# Designing a nanobody against a helical face of a phage-related protein

A surface that mixes nonpolar side chains with long, charged ones poses a chemical problem: a binder must cover the former without burying the latter unpaired. Our target, a phage-related protein from Fibrobacteraceae, offers such a surface on its helices and neighboring loops.

Target sequence: MEFIFFPDPQSYDPQRGEFKDQTGDVGKEIKDLSKRHRDLYLRVKTFLEVLLKVSDLTPFLRIEQIYKFPKEYEDLYEMRIPKQARGGVFRIYFCMSLRKLNTLILLCAELKHKTKPMKLETAMQKMKQYKELVKQGVMS

Starting nanobody: QVQLVESGGGLVQPGRSLRLSCAASGYISPDDILAWYRQAPGKQRELVASIFGDGLTIYADSVKGRFTISRDNGKNTVYLQMNSLKPEDTAVYYCNVFDSDYWGQGTQVTVSS

Numbering runs sequentially along each chain and follows no antibody scheme. All structures and binding effects here are computed, and none is measured. Each variant is built on the baseline, the best design so far, and mutations always refer to the binder.

## CDR3 and the surrounding loops

F98M/D99W changes CDR3, where F98 rests against target F47 and V50, while D99 forms a salt bridge with target R43 and a hydrogen bond with target Q65. According to the prediction, this variant binds worse than the baseline. M98 only grazes target V50. W99 covers target T46, F47, V50 and Q65, but the bridge to R43 disappears, as does one between binder D61 and target K53. The new packing probably cannot repay the lost charge pairing.

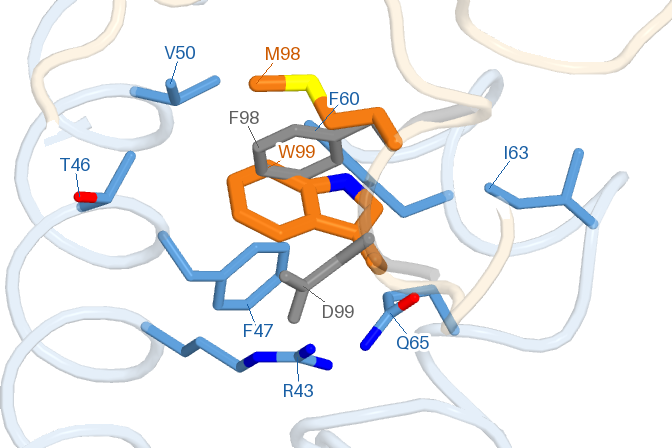
F98M and D99W near target R43, F47, V50 and Q65, with old side chains in gray, new ones in orange and target residues in blue. Here and below, any dashes link polar atoms that lie close in one sampled model; a bond that most other predictions lack is treated as absent in the text.

D31Y/F52W/D101E touches all three CDRs. D31 lies against target R62, F52 covers target V54, P59 and F60, and D101 pairs with target R43. The predicted effect on binding is severely detrimental. No reliable placement emerges, so crowding by the larger rings is only a guess.

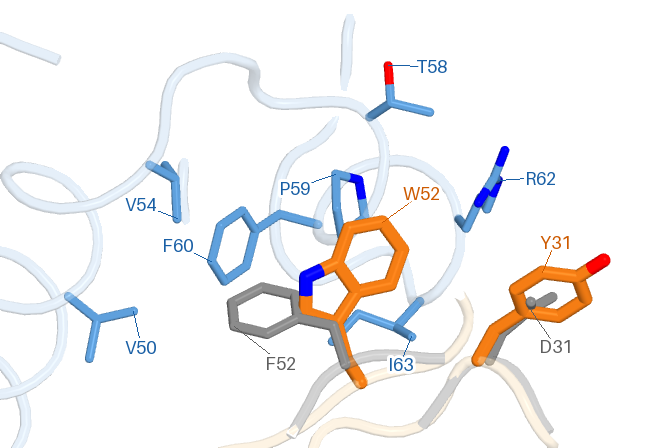
D31Y and F52W laid onto the baseline pose, near target V54, P59, F60 and R62.

In L34M/L56I/S100G, L34 starts without a stable contact, L56 brushes target V54, and the backbone of S100 hydrogen-bonds to target R43. Grafting these mutations onto the baseline leaves its predicted grip about the same, and they are not kept. The binder repositions: I56 meets target K53, G100 adds a backbone bond to target Q84, and binder D31 bridges to target R62. Packing by binder I33 and Q44 is partly lost, so gains and losses may cancel.

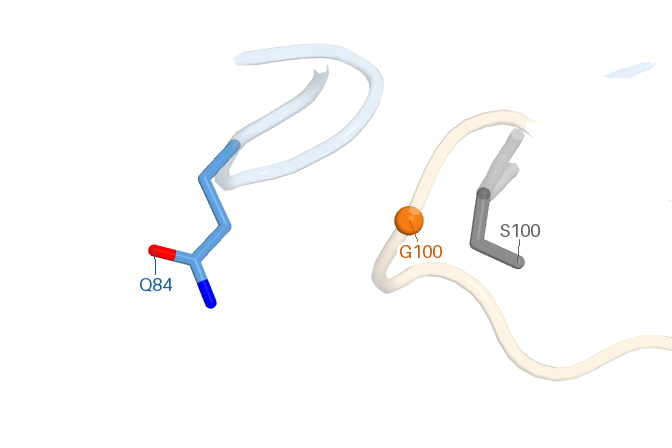
S100G near target Q84, with the old binder laid onto the new pose.

I58V/D101G shortens I58, which leans on target K53, and removes the acid paired with target R43. Against the baseline, this is predicted to make a poorer binder. V58 still reaches the lysine, but G101 hardly meets the arginine, and binder F52 loses target V54. The missing salt bridge is a plausible cause.

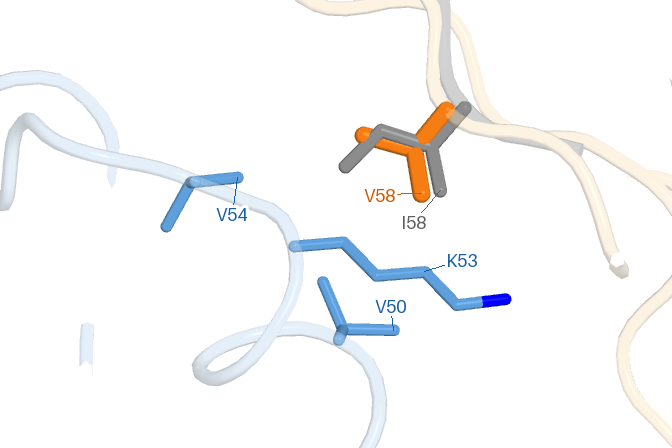
I58V beside target V50, K53 and V54.

I33Y/S100W/D101W replaces I33, which contacts target F60 and I63, and two CDR3 residues bonded to target R43. The variant is predicted to bind far worse than the baseline. It has no dependable bound arrangement. Three large rings may not fit, and an acid facing the arginine is gone too.

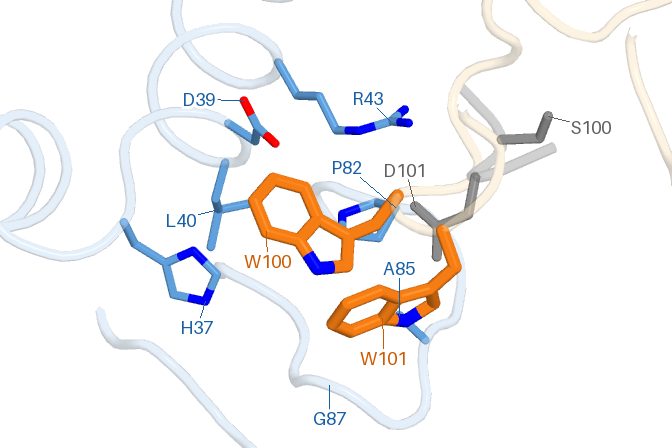
S100W and D101W near target D39, R43, P82 and A85.

F98L/S100G trims the ring lying against target F47 and V50, along with the serine whose backbone bonds to target R43. The computed effect on binding is favorable, and this becomes the baseline. L98 keeps contact with target V50, while G100 only skims R43. The thinner contacts do not explain the gain. S100G also appeared in a neutral variant, which hints at F98L without isolating it.

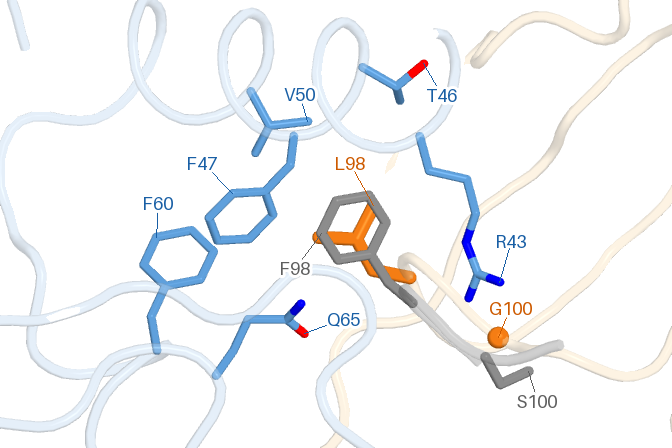
F98L and S100G near target R43, F47 and V50.

## The arginine and the adjoining loop

F52Q/N96D/D101E alters F52, on target V54, P59 and F60; N96, which has no lasting contact; and D101, paired with target R43. Grafting it onto the baseline improves the predicted grip, so all three mutations carry forward. The binder settles differently. D96 now pairs with target R43, while E101 reaches target A85 and R86 and hydrogen-bonds to the R86 backbone. Q52 lies against target V50 and F60, and binder D32 gains a salt bridge to target K83. The new acid at 96 may free residue 101 to reach the loop. D101E also occurred in a much poorer variant, so its companions evidently matter.

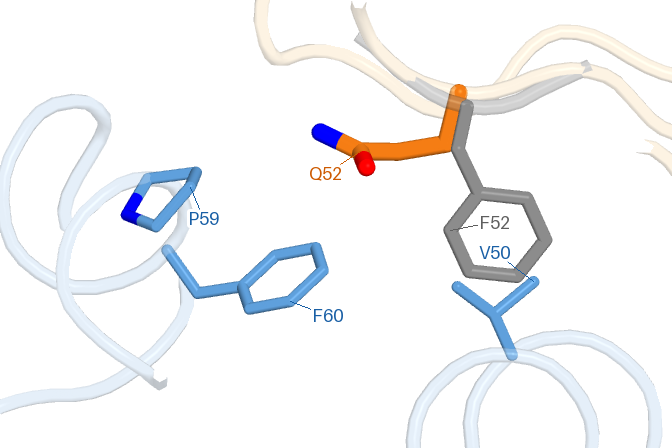
F52Q near target V50, P59 and F60, with the old binder laid onto the new pose.

S29Y/E101Q enlarges a serine that just reaches target I63 and neutralizes the glutamate at target A85 and R86. The predicted result is a poorer binder than the baseline. Y29 gains packing against I63, but Q101 retains only A85, and binder L47 leaves target T46. A carboxylate probably suits this positively charged neighborhood better than an amide does.

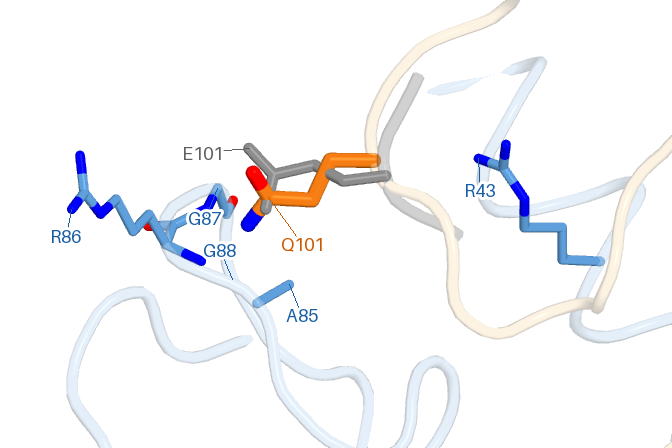
E101Q near target R43, A85 and R86.

## CDR1 and the helical patch

D31Q/I33A/L56P changes three contact residues. D31 now touches target P59 and I63 and bridges to target R62, I33 covers target F47, V50 and F60, and L56 lies along target K53. According to the prediction, the variant binds far worse than the baseline. No trustworthy complex forms. Lost charge, reduced nonpolar cover and a backbone constrained by proline could each contribute.

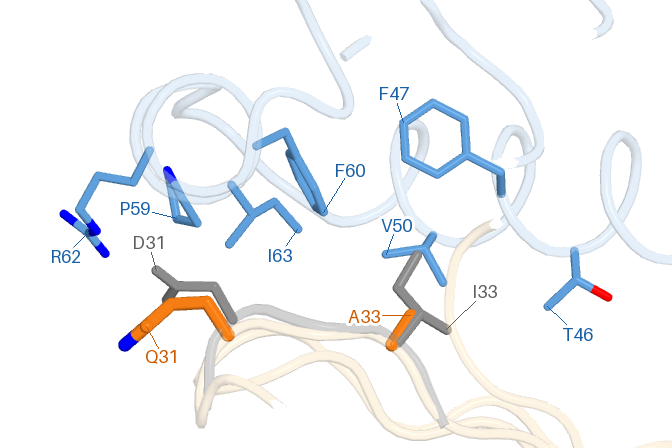
D31Q and I33A laid onto the baseline pose, near target F47, V50, F60 and R62.

D31G/L56T again changes the partners of target R62 and K53. Its predicted effect on binding is strongly detrimental. T56 still contacts target K53 and adds V54, whereas G31 only brushes target P59, F60 and I63 and cannot form the salt bridge. Binder Y37 also loses target L42. Removing the aspartate seems the likelier cause, though it is not tested alone.

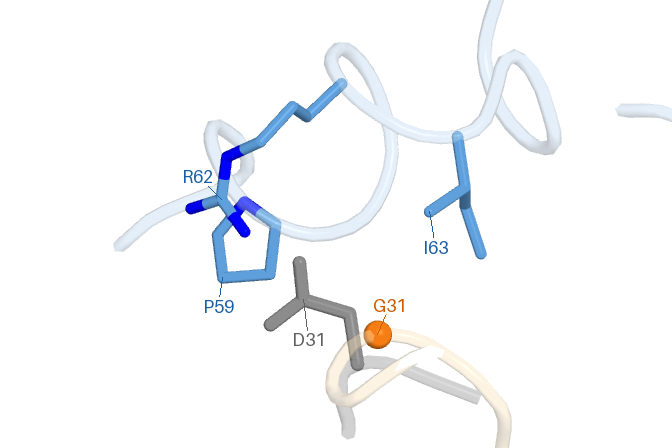
D31G beside target P59, R62 and I63.

In D32S/G55N/L98N, D32 starts out paired with target K83, G55 has no persistent contact, and L98 sits against target R43, T46 and F47. Grafting these mutations onto the baseline tightens its predicted grip, and the variant becomes the new baseline. N98 hydrogen-bonds to target Q65 and the backbone of target R43, while binder D99 gains Q65 packing and a backbone bond with target K83. S32 gives up its salt bridge, N55 stays out of contact, and binder E101 loses its bond to target R86. The likely benefit is that a small amide at 98 satisfies polar groups that leucine cannot.

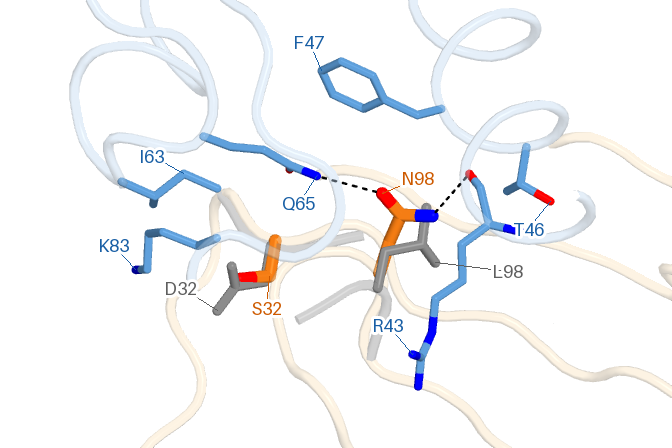
D32S and L98N near target R43, I63, Q65 and K83.

## Partners along the helices

D31R/L56E/D96Q replaces the acids paired with target R62 and R43, and the leucine against target K53. Against the baseline, it is predicted to make a much poorer binder. The model finds no convincing placement. R31 would face a like charge and Q96 cannot form a salt bridge, penalties that probably outweigh any attraction between E56 and the lysine.

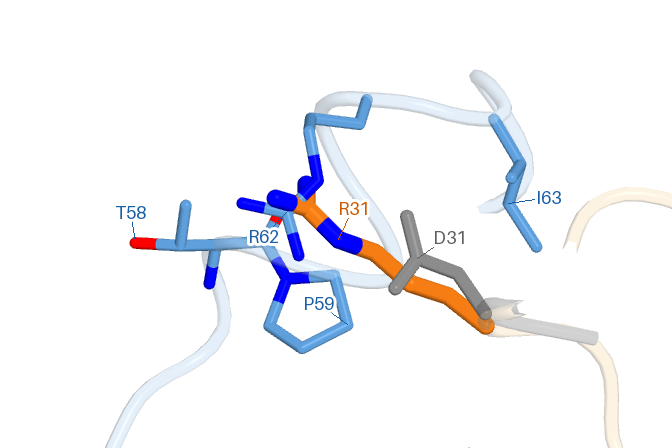
D31R laid onto the baseline pose, near target P59, R62 and I63.

D96N/N98F restores two starting residues, replacing the acid on target R43 and the amide bonded to target Q65 and the R43 backbone. The variant is predicted to bind worse than the baseline. N96 holds R43 through a neutral hydrogen bond. F98 contacts target R43, T46 and F47 and bonds to Q65 through its backbone, while binder D99 loses its salt bridge to target K83. Weaker polar pairing seems to outweigh the added packing.

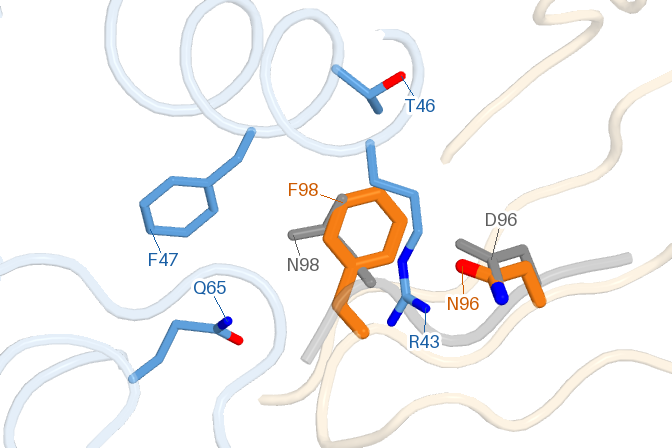
D96N and N98F near target R43, T46, F47 and Q65.

D31Y/D96G changes the aspartates that bridge to target R62 and R43. The computed effect on binding is strongly unfavorable. Y31 contacts target P59, R62 and I63 and hydrogen-bonds to R62, but G96 makes no stable contact, and binder Q52 and D99 lose contacts too. A neutral hydrogen bond apparently cannot make up for losing both charge pairs.

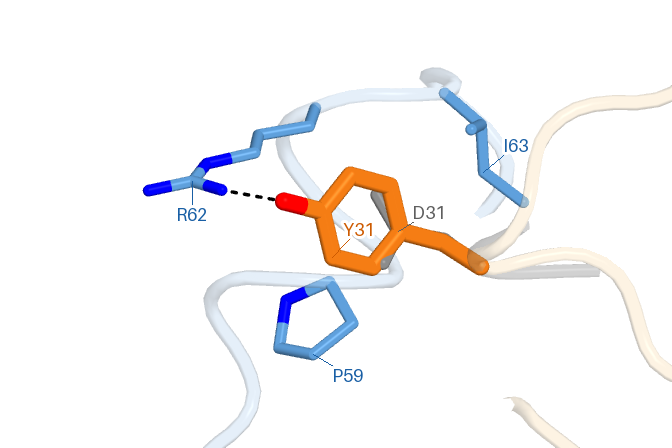
D31Y beside target P59, R62 and I63.

S50D/I58Q/G100K changes S50, lightly touching target T46 and V50; I58, against target E49, V50 and K53; and G100, which skims target R43 and P82. Grafting it onto the baseline greatly loosens the predicted grip. With no reliable pose, the cause is uncertain. D50 could bury a charge, Q58 reduces nonpolar cover, and K100 may repel the arginine.

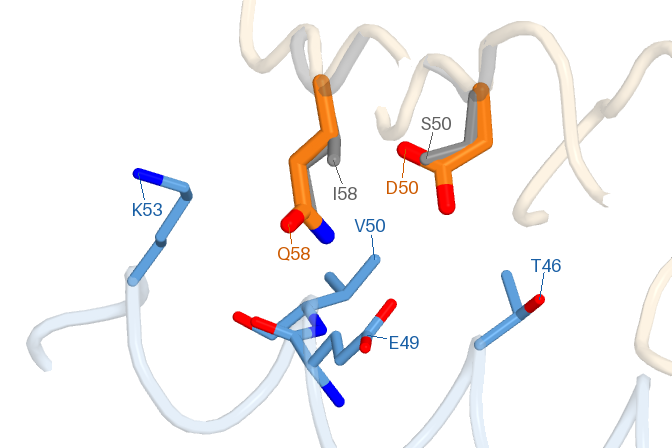
S50D and I58Q laid onto the baseline pose, near target T46, E49, V50 and K53.

## What this target wants from a binder

The best design carries D32S/F52Q/G55N/N96D/L98N/S100G/D101E. It is predicted to bind far better than the starting nanobody, with a confidently modelled interface.

Final sequence: QVQLVESGGGLVQPGRSLRLSCAASGYISPDSILAWYRQAPGKQRELVASIQGDNLTIYADSVKGRFTISRDNGKNTVYLQMNSLKPEDTAVYYCDVNDGEYWGQGTQVTVSS

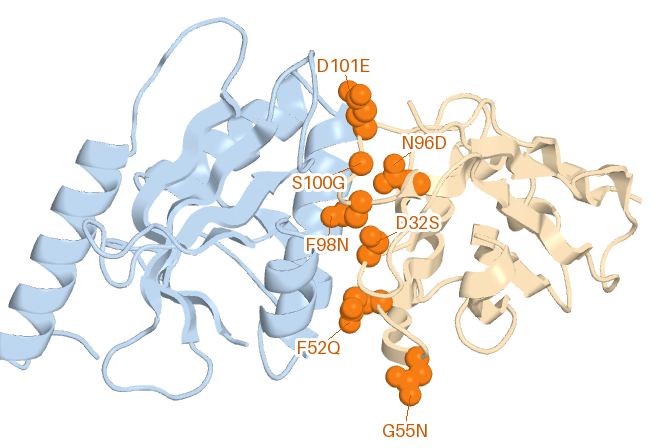
The final complex, with the target in pale blue, the binder in pale orange and side chains that differ from the start as orange spheres.

The predictions favor acids facing the target's basic residues: binder D31 at target R62, D96 at R43, D99 at K83, and E101 beside the loop around A85. At binder position 98 they favor a small amide that bonds to target Q65 and the R43 backbone.

Between these anchors, moderate side chains cover the helices. Binder I33 and Q52 lie over target V50 and F60, and binder L56 and I58 lie along target K53. Framework residues Y37, Q44, R45 and W103 extend the interface toward target R38, D39 and L42.

The predictions disfavor removing the acids at binder positions 31 and 96, placing positive charges near the target's arginines, and adding bulky aromatics at the expense of charge pairs. Because every variant combines mutations, these preferences remain inferences about individual positions.